Designing a nanobody against a bacterial HMA domain-containing protein

The nanobody covers one face of a helix, the loop after it and the neighbouring strands of a bacterial HMA domain-containing protein. This surface mixes hydrophobic side chains, acidic groups and exposed backbone.

Target sequence: MADYQFSLIIKTALMDHDHILDATDALGNAGCLDASIRGHADGMELLFERTASSLQVAISSAVSDVESAGYRVSRVQMEREAIPV

Starting nanobody: QVQLVESGGGLVQPGGSLRLSCAASGFTFSDSSMNWVRQPPGKGLEWVSAISSSGDRTYYADSVEGRFTIIRDNDKKMVYLQMTSLKTEDTAVYYCARVKRLSGGWYSLRLVPEGQGTQVTVSS

All structures and effects described here come from comparing computed models, not from measurements. Numbering is sequential along each chain, and every mutation is in the binder.

1. Problem: How does the p.Ser33Asn, p.Trp106Gln, p.Arg110Ile variant compare with the starting design in predicted affinity? Solution: It falls far short, and no reliable pose emerges. Originally, binder Ser33 hydrogen-bonds to target Asp25, Trp106 lies across the target's strands, and Arg110 forms a salt bridge with target Glu49. Losing an aromatic surface or a charge pair could be costly, but the mutations cannot be judged separately.

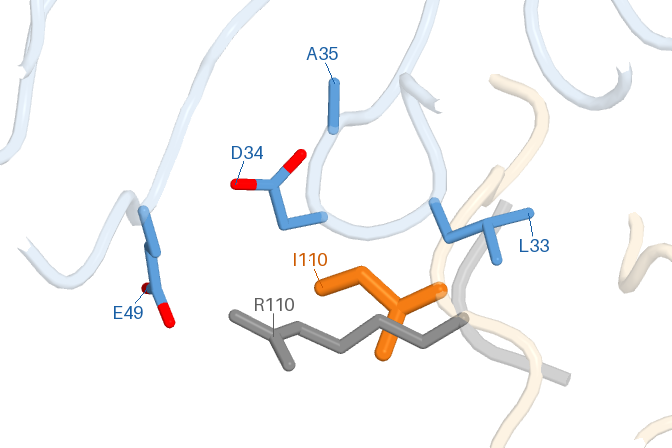
Mutation p.Arg110Ile near target Asp34 and Glu49, with the old side chain gray, the new one orange and target residues blue. Here and below, any dashes link polar atoms that lie close in one sampled model; the text goes by what most predictions agree on, which may be fewer bonds.

2. Problem: Is the p.Ser52Thr variant expected to bind less or more avidly than the starting design? Solution: About equally avidly, so serine stays. Either residue only grazes target Asp22 and Asp25, apparently leaving the extra methyl group little to do.

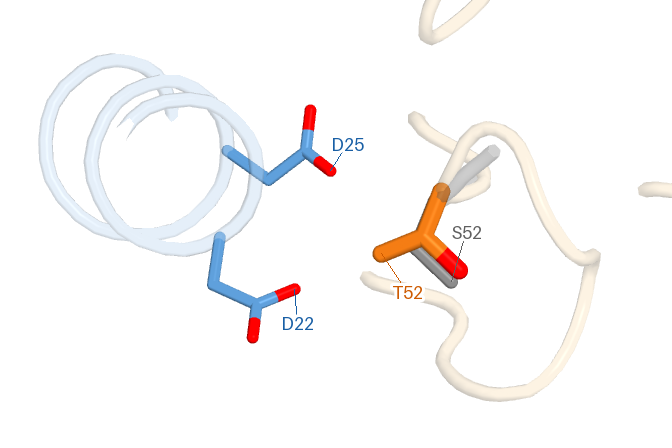
Mutation p.Ser52Thr beside target Asp22 and Asp25.

3. Problem: How is the p.Ser33Arg variant modelled to bind compared with the starting design? Solution: More tightly, and it becomes the running best. Serine offers a hydrogen bond to target Asp25, whereas arginine bonds to that residue's backbone and rests against target Asp25 and Gly28. A long, positive side chain plausibly suits an acidic helix where glycine leaves room.

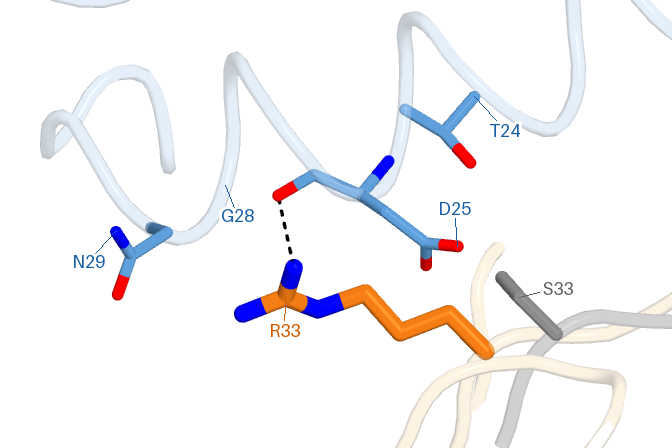
Mutation p.Ser33Arg with target Thr24, Asp25, Gly28 and Asn29.

4. Problem: How does the predicted affinity of the p.Gly105Thr variant compare with the running best? Solution: It falls short. Both residues merely brush target Ile37 and Arg38, so contacts do not explain the loss. Glycine may allow a loop shape that branched threonine resists.

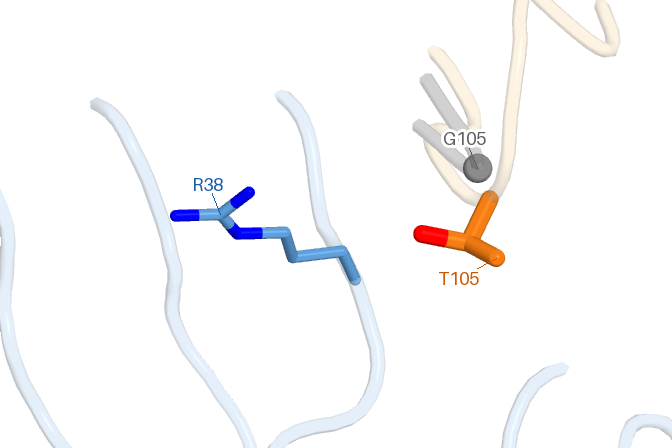
Mutation p.Gly105Thr near target Arg38.

5. Problem: Is the p.Leu109Pro variant predicted to bind less or more avidly? Solution: Far less avidly. Leucine nestles against target Thr24, Leu27 and Cys32, and its backbone hydrogen-bonds to that of target Ala35. Proline finds partly different packing but loses this bond, probably because it has no amide hydrogen. Binder Arg110 also loses its salt bridge with target Glu49.

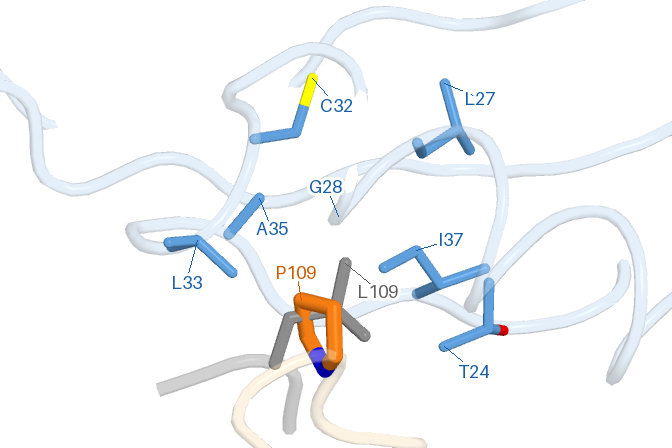
Mutation p.Leu109Pro among target Thr24, Leu27, Cys32, Ala35 and Ile37.

6. Problem: How is the p.Arg33Gln variant expected to bind relative to the running best? Solution: More weakly. Glutamine touches target Leu21 and hydrogen-bonds to target Thr24, giving up arginine's hold on target Asp25 and Gly28. A shorter, neutral side chain seems an inadequate substitute.

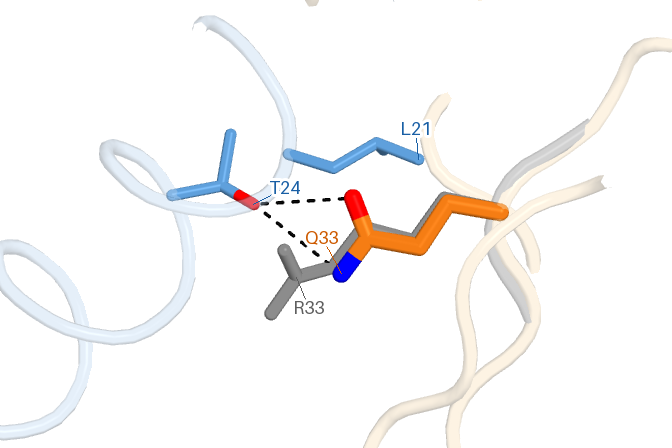
Mutation p.Arg33Gln near target Leu21 and Thr24, with the old binder laid onto the new pose.

7. Problem: How does the p.Lys100Arg, p.Leu102Pro, p.Ser108Asp variant compare in computed affinity? Solution: It outperforms the running best, and all three mutations carry forward. Binder Asp108 hydrogen-bonds to target Ser36, which serine only skims, while Arg100 and Pro102 make no lasting contact with the target. Elsewhere, binder Asp31 now meets target His17, and binder Tyr107 meets target Thr24. No single mutation can take the credit.

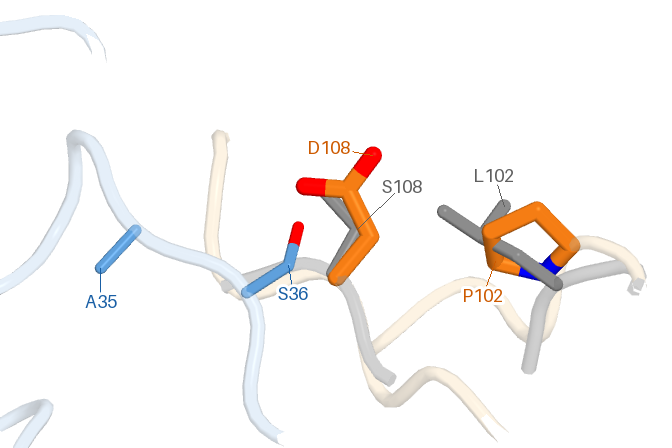
Mutations p.Ser108Asp and p.Leu102Pro with target Ala35 and Ser36.

8. Problem: Is the p.Asp31Phe, p.Arg33Thr, p.Arg100Leu variant modelled to bind less or more avidly? Solution: Far less avidly, with no dependable placement on the target. In the running best, binder Asp31 hydrogen-bonds to target His17, and binder Arg33 forms a salt bridge with target Asp25. Removing these polar partners may explain the drop, though the individual effects are unresolved.

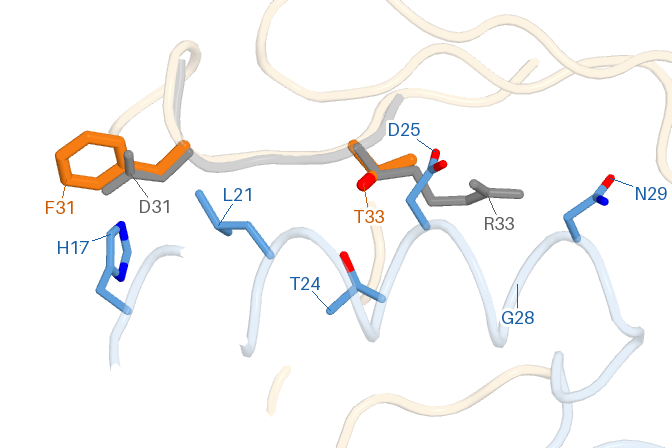
Mutations p.Arg33Thr and p.Asp31Phe near target His17, Leu21 and Asp25, with the variant laid onto the earlier pose.

9. Problem: How is the p.Ser103Pro variant predicted to bind compared with the running best? Solution: More tightly, so proline is kept. Neither residue steadily touches the target, leaving the gain unexplained by contacts. Proline may stiffen the binding loop in a useful shape.

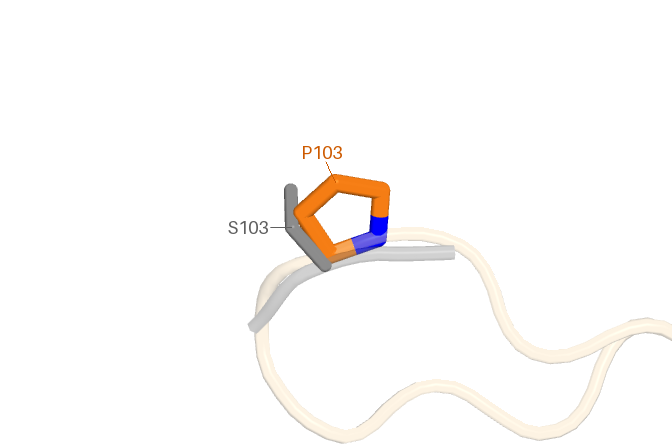
Mutation p.Ser103Pro, with no target residue close enough to draw.

10. Problem: Where does the p.Arg33Ser variant stand in expected affinity? Solution: Below the running best. Serine still hydrogen-bonds to target Asp25, but arginine's salt bridge and packing disappear, as does binder Tyr59's hydrogen bond to the same aspartate. This supports a role for both reach and charge.

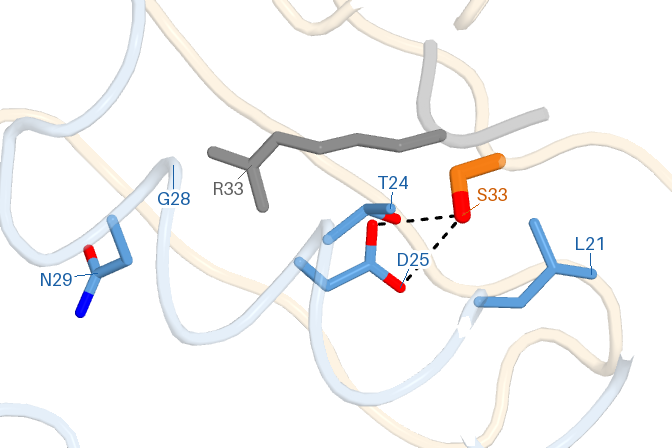
Mutation p.Arg33Ser with target Thr24, Asp25 and Gly28.

11. Problem: Is the p.Asp31Tyr variant computed to bind less or more avidly? Solution: Less avidly. Tyrosine still leans on target His17 but loses aspartate's hydrogen bond to it and the contact with target Leu21. A compact hydrogen-bond acceptor appears to fit here better than a bulky ring.

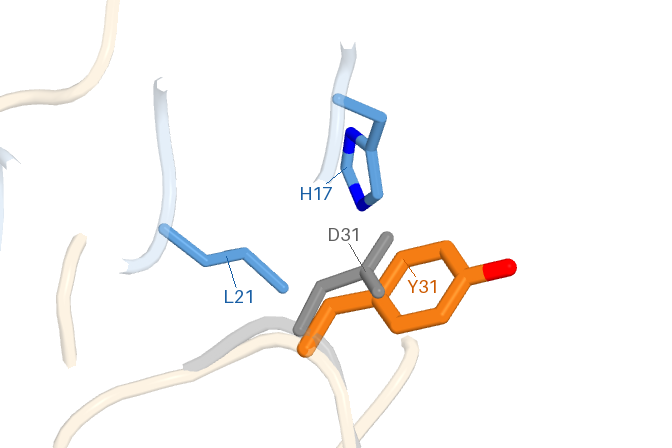
Mutation p.Asp31Tyr beside target His17 and Leu21.

12. Problem: How is the p.Asp108Leu variant modelled to bind relative to the running best? Solution: More weakly. In this comparison both residues only graze target Ala35 and Ser36, so contacts offer no clear cause. Leucine may be left exposed, with little to bury its hydrophobic surface against.

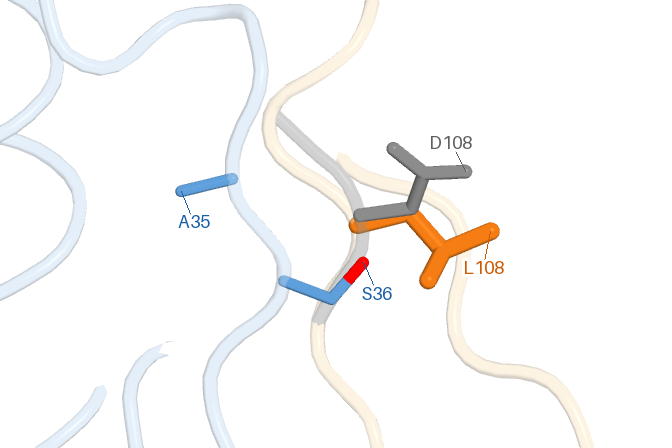
Mutation p.Asp108Leu near target Ala35 and Ser36.

13. Problem: How does the p.Asp108Ser variant compare in predicted affinity? Solution: It closely matches the running best, which keeps aspartate. Both small polar residues lightly touch target Ala35 and Ser36. The hydrogen bond seen in variant 7 thus looks intermittent, and binder Asp108 alone is unlikely to explain that gain.

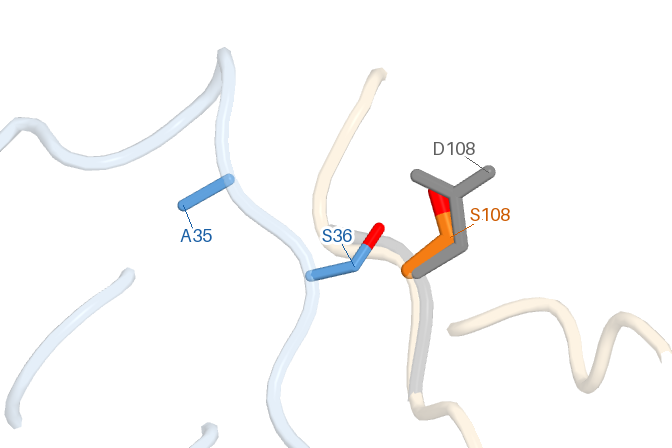
Mutation p.Asp108Ser near target Ala35 and Ser36.

14. Problem: Is the p.Tyr107Trp variant expected to bind less or more avidly? Solution: More avidly, and it becomes the running best. Tyrosine rests on target Ile20 and Thr24, while tryptophan also covers target His17, Leu21 and Ile37, preserving the backbone hydrogen bond with Ile37. Its larger ring system probably fills the space between helix and strand more fully.

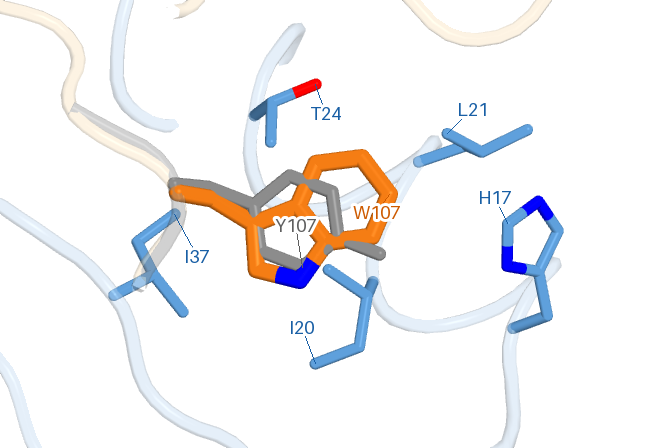
Mutation p.Tyr107Trp among target His17, Ile20, Leu21, Thr24 and Ile37.

15. Problem: How is the p.Arg33Ser, p.Trp107Tyr, p.Asp108Ser variant predicted to bind? Solution: Far more weakly than the running best. These reversions remove, respectively, the salt bridge to target Asp25, ring packing against target Thr24 and Ile37, and the hydrogen bond to target Ser36. Variants 10, 13 and 14 suggest that the first two mutations matter most.

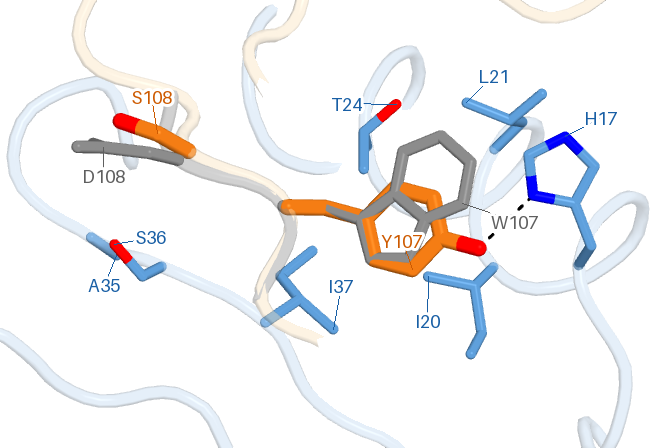
Mutations p.Trp107Tyr and p.Asp108Ser with target His17, Ile20, Thr24, Ser36 and Ile37.

16. Problem: How does the p.Arg33Thr variant compare in modelled affinity? Solution: It falls far short of the running best. Threonine scarcely reaches target Asp25, and binder Ser52's packing and Tyr59's hydrogen bond to that residue vanish too. Arginine may support a whole cluster of contacts there.

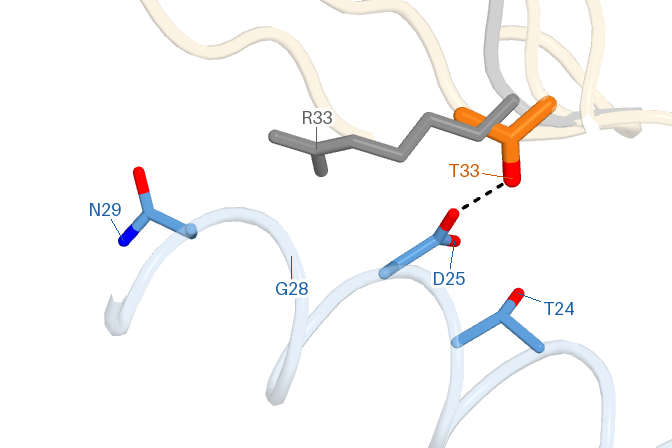
Mutation p.Arg33Thr with target Thr24, Asp25, Gly28 and Asn29.

17. Problem: Is the p.Arg33Tyr variant predicted to bind less or more avidly? Solution: Far less avidly, and its pose is too uncertain to assign contacts. Size alone apparently cannot replace arginine's flexibility and positive charge beside target Asp25.

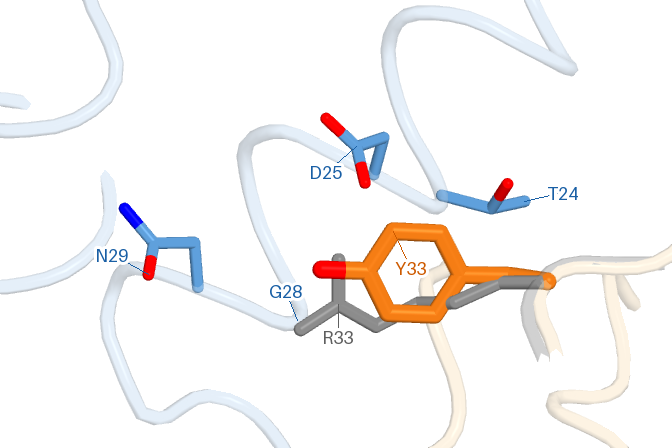
Mutation p.Arg33Tyr near target Asp25 and Gly28, with the variant laid onto the earlier pose.

18. Problem: How is the p.Trp107Arg variant expected to bind compared with the running best? Solution: Far more weakly. Arginine keeps the backbone bond to target Ile37 and touches target Ile20 and Thr24, but loses packing against target His17, Leu21 and Ile37. A slender, charged chain seems poorly suited to this largely hydrophobic patch.

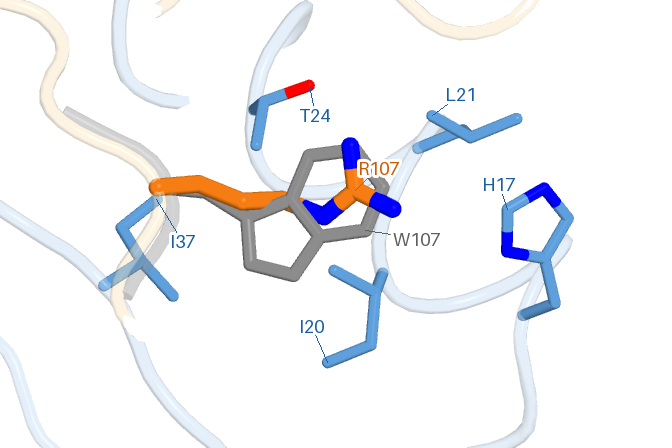
Mutation p.Trp107Arg among target His17, Ile20, Leu21, Thr24 and Ile37.

The overall best is variant 14, carrying p.Ser33Arg, p.Lys100Arg, p.Leu102Pro, p.Ser103Pro, p.Tyr107Trp and p.Ser108Asp. It is predicted to bind far better than the starting design, with a confidently modelled interface.

Final nanobody: QVQLVESGGGLVQPGGSLRLSCAASGFTFSDSRMNWVRQPPGKGLEWVSAISSSGDRTYYADSVEGRFTIIRDNDKKMVYLQMTSLKTEDTAVYYCARVRRPPGGWWDLRLVPEGQGTQVTVSS

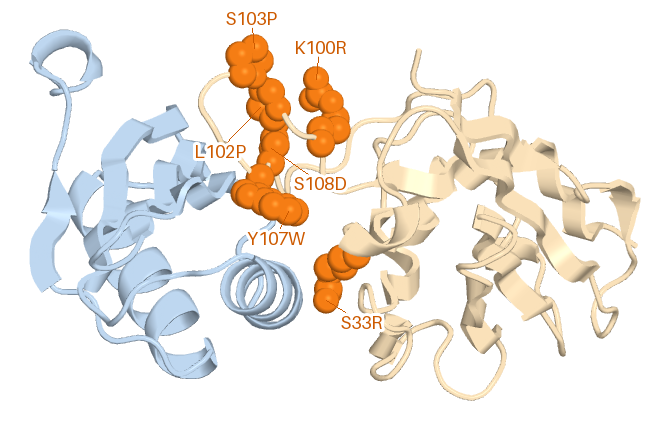
The final complex, with the target pale blue, the binder pale orange and side chains that differ from the start as orange spheres.

The predictions favor a binder with two anchors: arginine at 33 to pair with target Asp25, and tryptophan at 107 to cover the patch around target Ile20, Leu21 and Ile37. Binder Ser52, Arg57 and Tyr59 also gather around target Asp25, while the backbones of binder Trp107 and Leu109 bond to the target's strand. Binder Trp106 spans the strands and binder Arg110 pairs with target Glu49, though neither is tested alone.

Around these anchors, the models prefer aspartate at binder position 31, proline at 103, glycine at 105 and a small polar residue at 108. They argue against short or neutral replacements at 33, tyrosine at 31, threonine at 105, arginine at 107, leucine at 108 and proline at 109, where the backbone needs to remain available for hydrogen bonding.